Side-chain swaps in a minibinder against steroid delta-isomerase

The target was a bacterial steroid delta-isomerase, an enzyme that moves a double bond within steroids. The binder had 68 residues and three helices.

Target sequence: MIFKNGEGFKPDEIIQNTPQDLAQIQLNAYNAKDIESFLAVYSNDVEVYEFPDKLLYKGIEKMRETYQPFFKSSPELHCKLVNRIVNGNYVIDQELITGNPRKPEINATAMYEVDGGLIKKIWFLKLP

Starting binder sequence: QLSEEEIEKLIEENLEEFLDALDELGATEEEFKELLKEFEKKFPDEKIWKLFVKRAEGAYIAYYKYGQ

Predicted structure:
């Protein structure tokens, strides 16, 4: 976060990622299949839901166990951002995912809730 | 008895077999649960079985349910 008051920016202020920056960082990490960069934007107590209220799992350790083997098995994995809606601390991404070796094409919708500069909650729409 | 590397290899091999079978069955939640029951027989060590179940649940979410 950078601001001016007519005298220039204040260099001692910490620039934080916006909610859309966090969404983009995890998308780039997903496409790079970089598990450490992927996990870095999520809180330790992240909650992952199927919309509206079905908890799929909680915690960064469960997220690592979910994605680390998947990234390793999916060298052609690619998520194209089709559309992004940003409203306050929420981001909704429409995604086209290819290169999943077990499901050739996925049209996904994910919503992220950001708090304290980290993604705290995710909701996935159930695939059709 | 088994090293961590041997446990990881055992889980990876059985997970691949599990997911291949799931593809043939159609990957519904009901079919996932039924297939897990069949695979339990392959894991007499309960600690290793729990690790396999966690890995299989993660794989199901990542590969089939939500894409991300």
């Amino acid at each position: 976060m950078i601001f001016k008051n007519g005298e220039g920016f204040k260099p001692d202020e910490i620039i934080q990622n916006t909610p859309q920056d966090l969404a983009q960082i995890q998308l780039n990490a997903y496409n790079a299949k970089d598990i450490e960069s992927f996990l870095a934007v999520y809180s330790n107590d992240v909650e992952v839901y199927e919309f509206p209220d079905k908890l799929l799992y909680k915690g960064i350790e469960k997220m690592r166990e979910t994605y680390q083997p998947f990234f390793k098995s999916s060298p052609e994995l690619h998520c194209k951002l089709v559309n992004r809606i940003v409203n306050g601390n929420y981001v909704i991404d429409q995604e086209l995912i290819t290169g999943n070796p077990r499901k050739p094409e996925i049209n996904a919708t994910a919503m992220y809730e950001v708090d304290g500069g980290l993604i705290k909650k995710i909701w996935f729409l159930k695939l059709p | 008895q088994l090293s961590e590397e041997e446990i990881e290899k055992l889980i990876e091999e059985n997970l691949e077999e599990f997911l291949d079978a799931l593809d043939e069955l159609g990957a519904t939640e009901e079919e996932f649960k039924e297939l897990l029951k069949e695979f339990e027989k392959k894991f007499p060590d309960e600690k290793i079985w729990k690790l396999f179940v966690k890995r299989a649940e993660g794989a199901y979410i990542a590969y089939y349910k939500y894409g991300q």

The target site comprised a pocket lined by Tyr30, Glu95, Tyr112 and Phe124, a helical face bearing Glu65, Pro69 and Phe70, strands carrying Glu50, Leu56 and Tyr57, and a loop presenting Arg102. The binder's first helix met that loop, its third helix lay against the helical face, and its tail entered the pocket.

All structures and outcomes were computed, and none was confirmed by experiment. Each variant was made from, and compared with, the best design so far, called the incumbent. Swapped positions always belong to the binder.

1. Alanine 62 was changed to phenylalanine and glutamine 68 to serine. Ala62 had rested on target Phe70, while Gln68 had hydrogen-bonded to target Glu95 and Tyr112 and packed against Tyr30. The variant was predicted to be affinity-lowering. Phe62 reached target Tyr67 and Leu77 as well, but Ser68 lost Tyr30 and Tyr112. Serine may have been too short for the pocket, although the two swaps were not separated.

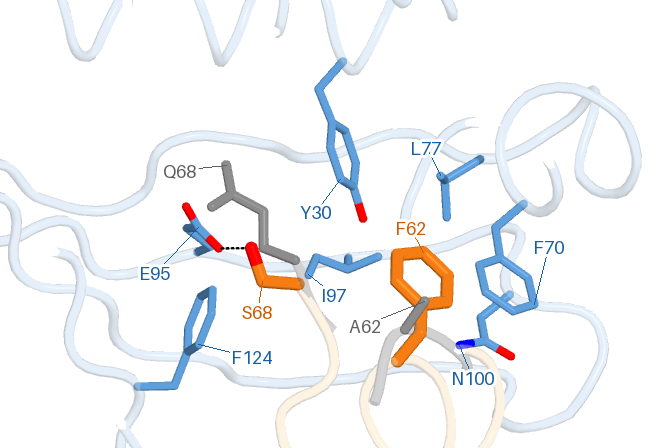
Alanine 62 to phenylalanine and glutamine 68 to serine near target Tyr30, Phe70, Leu77 and Glu95, with old side chains gray, new ones orange and target residues blue. In every panel, a dashed line is a polar contact in that particular model; only those that persist from model to model count as bonds in the text.

2. Tyrosine 63 became methionine and tyrosine 64 became aspartate. Tyr63 had packed against target Phe70, Pro101 and Arg102 and hydrogen-bonded to Ser73, and Tyr64 had also leaned on Arg102. In short, the prediction was much worse. No reliable binding arrangement emerged, perhaps because both rings flanking the target's arginine were removed at once.

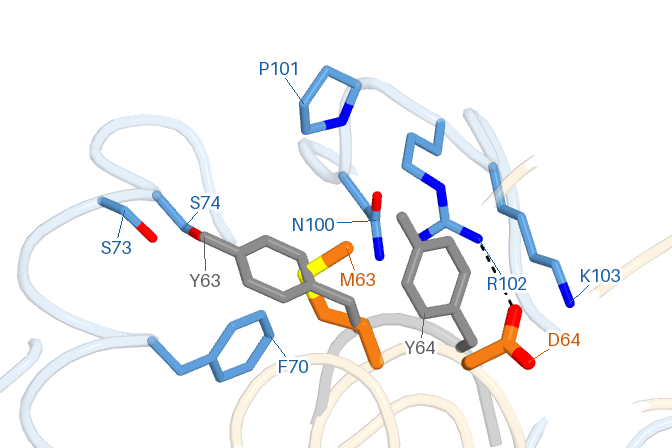
Tyrosine 63 to methionine and tyrosine 64 to aspartate, with target Phe70, Ser73 and Arg102.

3. Glutamate 29, which had formed a salt bridge with target Lys54, became asparagine, and tyrosine 63, beside target Phe70, became serine. There was reason to expect weaker binding. Asn29 only grazed the lysine. Ser63 kept a backbone hydrogen bond to target Asn100 and contact with Arg102, but lost Phe70, Pro101 and Ser73. The missing charge pair or the missing ring could have been responsible.

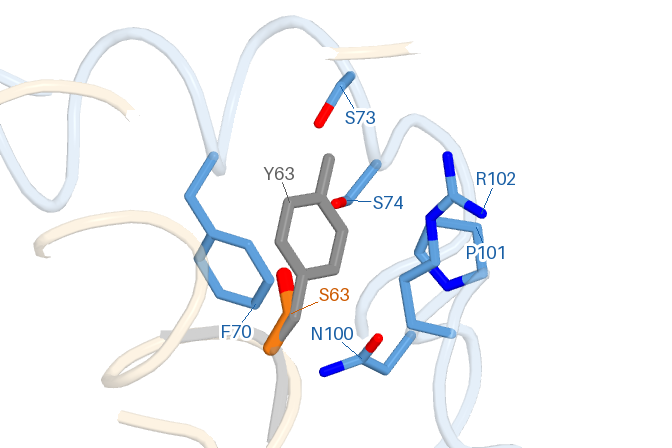
Tyrosine 63 to serine, with target Phe70, Ser73, Asn100 and Arg102.

4. Leucine 19 was swapped to proline and lysine 54 to methionine. Leu19 had met target Arg102 through packing and a backbone hydrogen bond, and binder Lys54 had paired with target Glu65. The modelled effect was strongly affinity-lowering. The binder could not be placed with confidence. Proline lacks the amide hydrogen needed within a helix and may have distorted the first one, while methionine could not sustain the salt bridge.

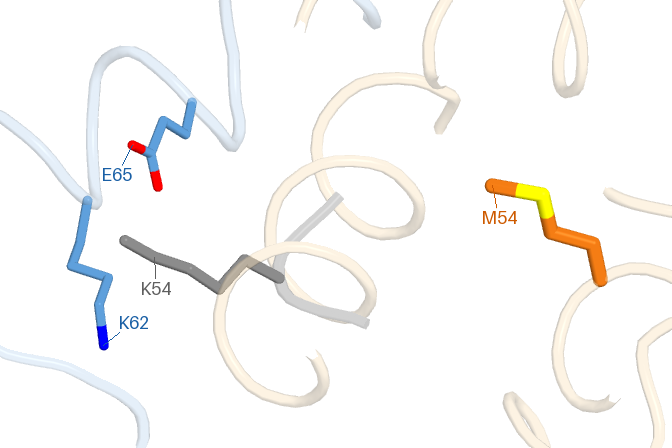
Lysine 54 to methionine, with the variant laid onto the earlier design's pose beside target Lys62 and Glu65.

5. Aspartate 20, a salt-bridge partner of target Arg102, became serine, and arginine 55, which had lain against target Pro69, became proline. Put briefly, the computed result was far worse. The docking was too uncertain to assign contacts. A proline within the third helix may have disrupted the main binding surface, and serine removed a charge facing the target's arginine.

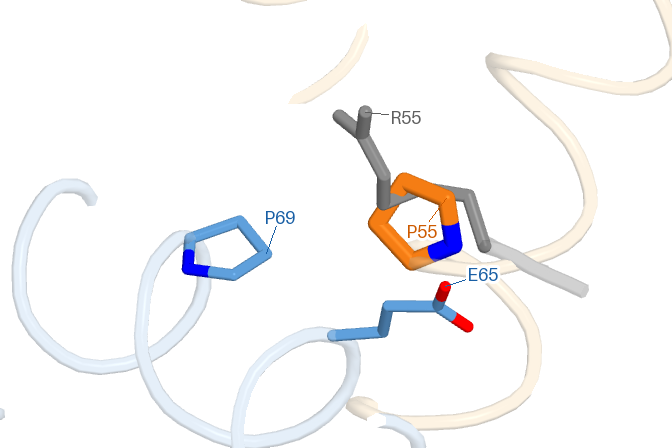
Arginine 55 to proline, with target Glu65 and Pro69.

6. Tyrosine 64 was changed to phenylalanine and lysine 65 to glutamate. They had respectively packed against target Arg102 and formed a salt bridge with target Glu50. Binding was expected to weaken. Phe64 preserved its packing, whereas the binder's new glutamate sat close to the like-charged Glu50. Repulsion was the likelier cause, though it was not tested alone.

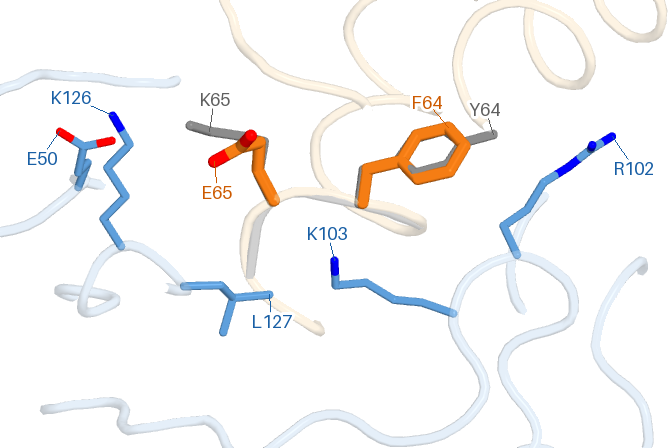
Tyrosine 64 to phenylalanine and lysine 65 to glutamate, with target Glu50 and Arg102.

7. Arginine 55, on target Pro69, became isoleucine, and glycine 67, whose backbone had hydrogen-bonded to target Tyr30, became lysine. The pair was predicted to be affinity-lowering. Ile55 made no lasting contact. Lys67 formed a salt bridge with target Glu95, but binder Gln68 lost its hydrogen bonds to that residue and to target Tyr67. The lysine appeared to compete with its neighbour for the pocket.

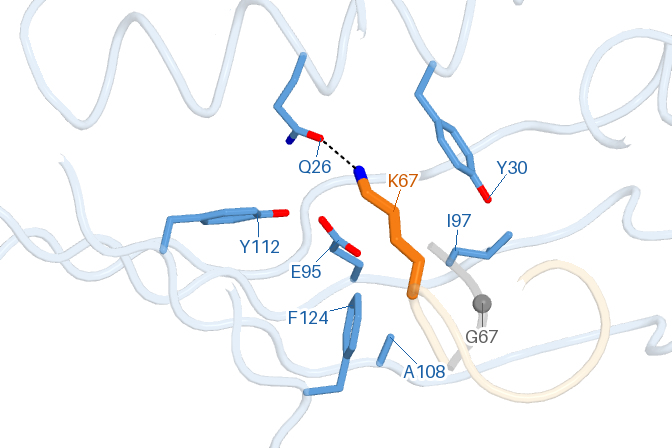
Glycine 67 to lysine, with target Tyr30, Glu95, Ile97 and Phe124.

8. Glutamate 31 and glutamine 68 both became arginine. The former had no persistent target contact, and the latter had occupied the pocket at target Tyr30, Glu95 and Tyr112. In a word, the prediction was worse. Arg31 stayed off the interface, while Arg68 gained a salt bridge to target Glu95 and a hydrogen bond to Gln26. These contacts did not explain the decline, though burying a large charged group may have been costly.

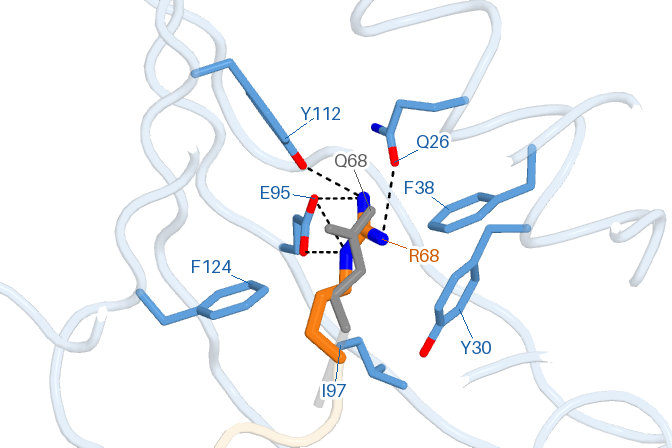
Glutamine 68 to arginine, with target Gln26, Tyr30, Glu95 and Tyr112.

9. Arginine 55 was swapped to glutamate and tyrosine 64 to glutamine. They had packed against target Pro69 and Arg102, respectively. There was reason to expect much weaker binding. No dependable complex was obtained. An acid near target Glu65 may have been unfavorable, as may the loss of a ring beside Arg102.

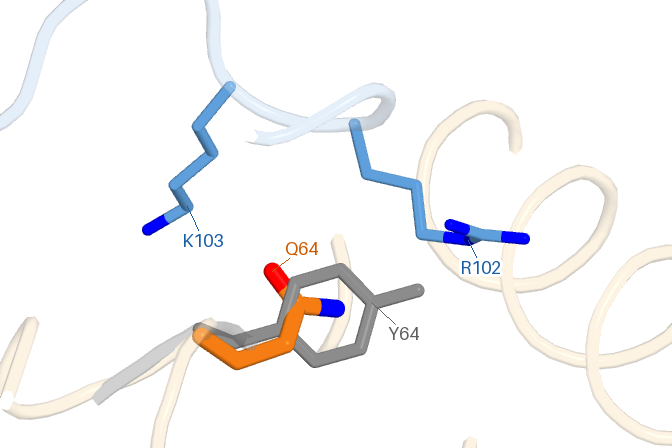
Tyrosine 64 to glutamine, with target Arg102 and Lys103.

10. Leucine 51 became alanine and tyrosine 66 became isoleucine. Leu51 had made no regular target contact, whereas Tyr66 had hydrogen-bonded to target Glu50 and packed against Leu56 and Phe124. The variant was predicted to be strongly affinity-enhancing and became the incumbent. Ile66 kept only Phe124, while binder Ile61 and Lys65 now reached target Leu56. A more compact hydrophobic side chain may have let the third helix settle against the strands, but a contribution from Ala51 could not be excluded.

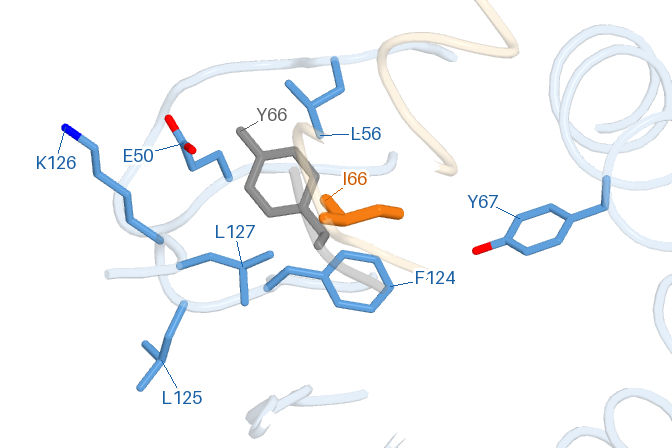
Tyrosine 66 to isoleucine, with target Glu50, Leu56 and Phe124.

11. Glycine 58 was changed to histidine and glycine 67 to glutamine. Gly58 had only brushed target Thr66, and the backbone of Gly67 had, in this incumbent, hydrogen-bonded to target Asn100. In short, the modelled outcome was far worse. His58 hydrogen-bonded to target Glu65 and Thr66, and Gln67 packed against target Ile97, Ile106 and Ala108, while binder Gln68 lost Ile97. Despite the added contacts, the tail may have been crowded or deprived of glycine's flexibility.

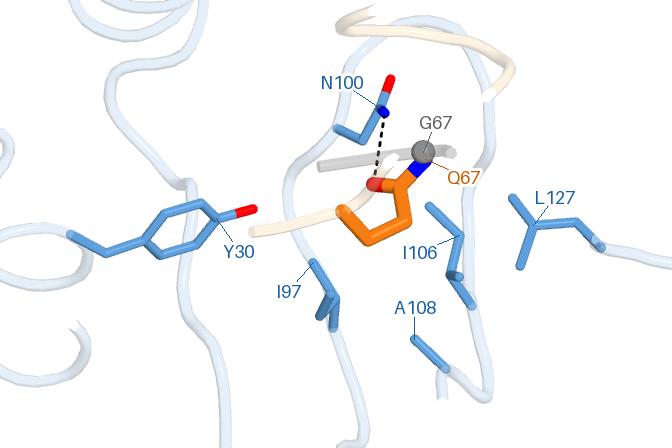
Glycine 67 to glutamine, with target Tyr30, Ile97, Ile106 and Ala108.

12. Glycine 58, at the edge of target Thr66, became leucine, and tyrosine 60, without a stable target contact, became phenylalanine. Binding was expected to strengthen, and both swaps were carried forward. Leu58 packed against target Glu65 and Thr66, Phe60 remained off the interface, and binder Gln68 gained target Leu27 and Cys79. Leucine plausibly filled a gap and stabilized the helix better than glycine, although its effect was not isolated.

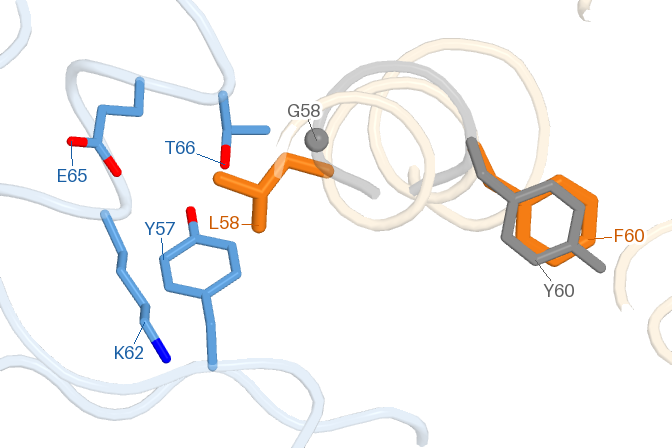
Glycine 58 to leucine and tyrosine 60 to phenylalanine, with target Tyr57, Glu65 and Thr66.

13. Glutamate 8 became aspartate and phenylalanine 18 became leucine. Neither first-helix residue had consistently touched the target. The variant was computed to be affinity-enhancing and replaced the incumbent. The new residues also stayed clear, but binder Arg55 regained target Pro69, lost in the previous variant, and Leu58 reached target Tyr57. The effect was presumably indirect, perhaps through packing among the binder's helices.

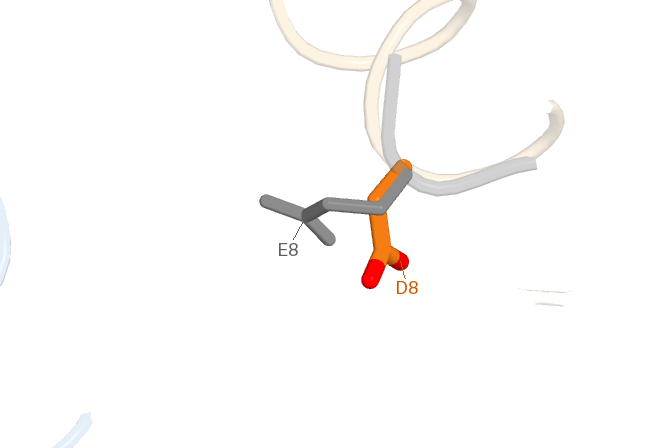
Glutamate 8 to aspartate, with no target residue near enough to be drawn.

14. Glutamate 16 was swapped to tyrosine and aspartate 23 to arginine. Both had formed salt bridges with target Arg102. Put briefly, the prediction was much worse. Tyr16 lay against target Pro69 and Lys72, Arg23 bonded to the backbone of target Ser73, and binder Leu19 and Asp20 also lost Arg102. The first helix had evidently shifted, probably because its acidic cluster no longer held the target's arginine.

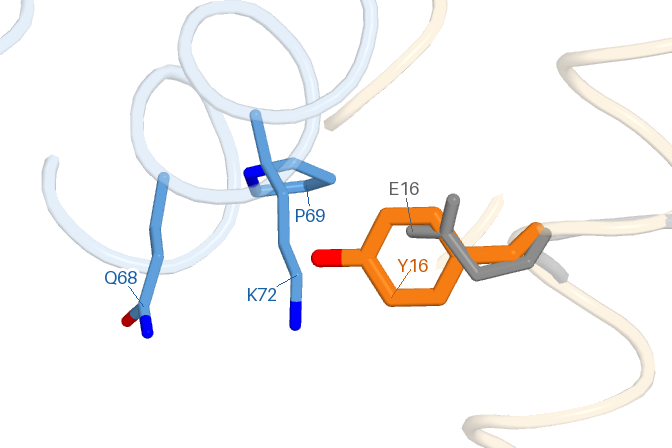
Glutamate 16 to tyrosine, with the old binder laid onto the new pose beside target Gln68, Pro69 and Lys72.

15. Arginine 55 became leucine and tyrosine 63 became glutamine. The arginine had rested on target Pro69, and the tyrosine had spanned target Phe70, Ser73 and the Arg102 loop. There was reason to expect far weaker binding. The binder's position was left unresolved. As with methionine and serine at position 63, losing the ring probably contributed, but each of those variants also carried a second swap.

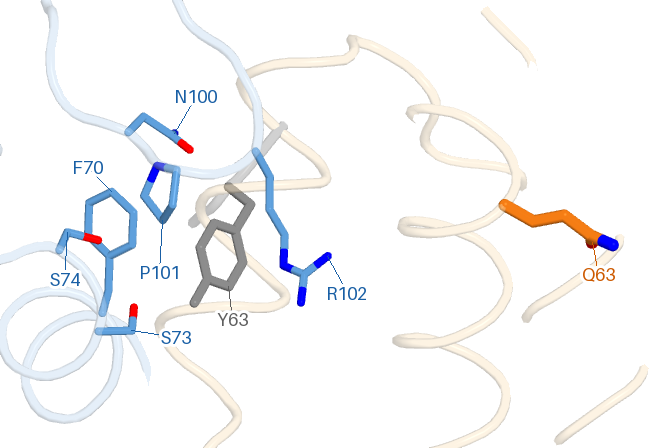
Tyrosine 63 to glutamine, with the variant laid onto the earlier design's pose beside target Phe70, Ser73 and Arg102.

16. Lysine 54, paired with target Glu65, was changed to alanine, and tyrosine 64, against target Arg102, to methionine. The predicted effect was affinity-lowering. Met64 still packed against the arginine, but Ala54 lost touch with the target, and binder Ile61 lost target Tyr57. The broken salt bridge was a plausible cause, though methionine may also have been a poorer partner than a flat ring.

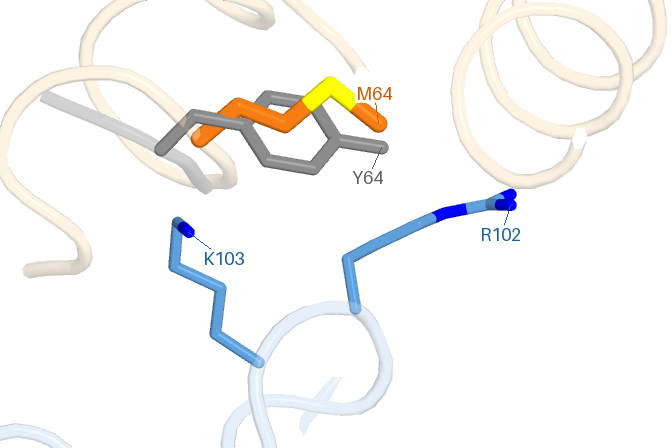
Tyrosine 64 to methionine, with target Arg102 and Lys103.

17. Leucine 58 became threonine and glutamine 68 became phenylalanine. Leu58 had packed against target Tyr57, Glu65 and Thr66, and Gln68 had by now hydrogen-bonded to target Gln26 and Tyr112. In short, the computed outcome was far worse. Thr58 no longer reached Tyr57. Phe68 packed widely in the pocket but lost both of those hydrogen bonds. Polar target groups may have been left without partners, and threonine suits a helix less well than leucine.

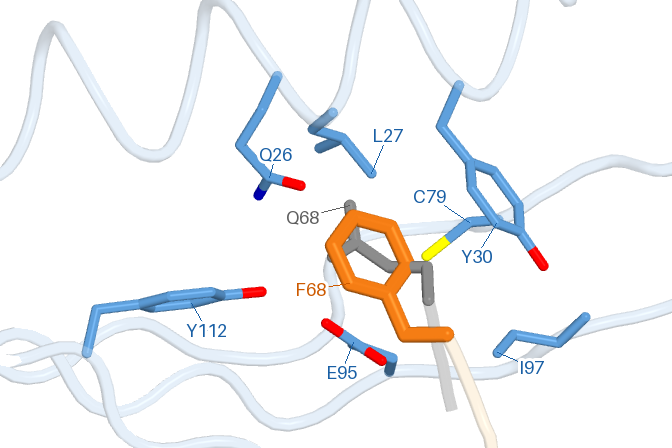
Glutamine 68 to phenylalanine, with target Gln26, Tyr30, Glu95 and Tyr112.

18. Isoleucine 61, on target Leu56 and Tyr57, became methionine, and glycine 67, only loosely touching the pocket walls, became valine. Binding was expected to be much weaker. Met61 added target Thr66, and Val67 packed against target Ile106, Ala108 and Phe124, while binder Leu58 lost target Tyr57 and Leu19 lost its backbone bond to Arg102. As with lysine and glutamine, a side chain at position 67 may have strained the fit of the tail.

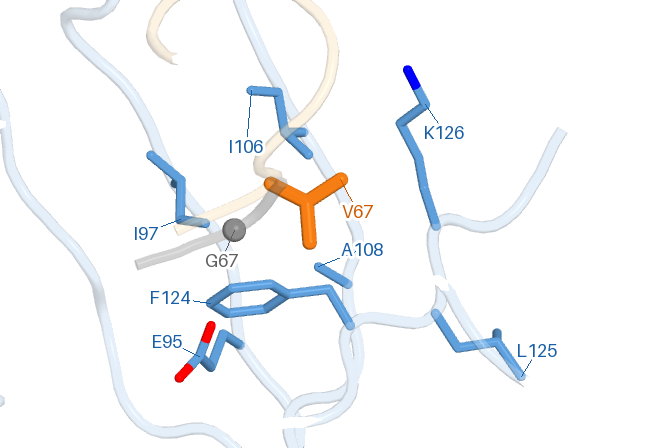
Glycine 67 to valine, with target Ile106, Ala108 and Phe124.

Variant 13 was the best design overall, with a confidently modelled interface and a predicted large improvement over the start. It carried six swaps: glutamate 8 to aspartate, phenylalanine 18 to leucine, leucine 51 to alanine, glycine 58 to leucine, tyrosine 60 to phenylalanine and tyrosine 66 to isoleucine.

Final binder sequence: QLSEEEIDKLIEENLEELLDALDELGATEEEFKELLKEFEKKFPDEKIWKAFVKRAELAFIAYYKIGQ

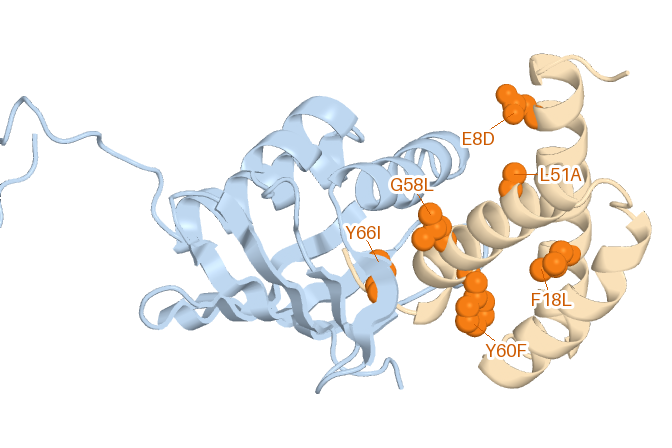
The whole final complex, with the target pale blue, the binder pale orange and side chains that differ from the start as orange spheres.

Because swaps came in pairs, preferences at single positions remained inferences. The predictions favored acids at binder positions 16, 20 and 23 around target Arg102, supported by Leu19, Tyr63 and Tyr64, with Tyr63 also covering target Phe70. They favored retaining binder Glu29, Lys54 and Lys65 opposite target Lys54, Glu65 and Glu50, respectively, and Arg55 on target Pro69. Aliphatic side chains suited binder positions 58, 61 and 66, against target Thr66, Tyr57 and Phe124. In the tail, the predictions favored glycine at 67 and a neutral, hydrogen-bonding glutamine at 68. They disfavored prolines within helices, reversed charges at salt bridges and extra bulk in the pocket, even where that bulk added contacts.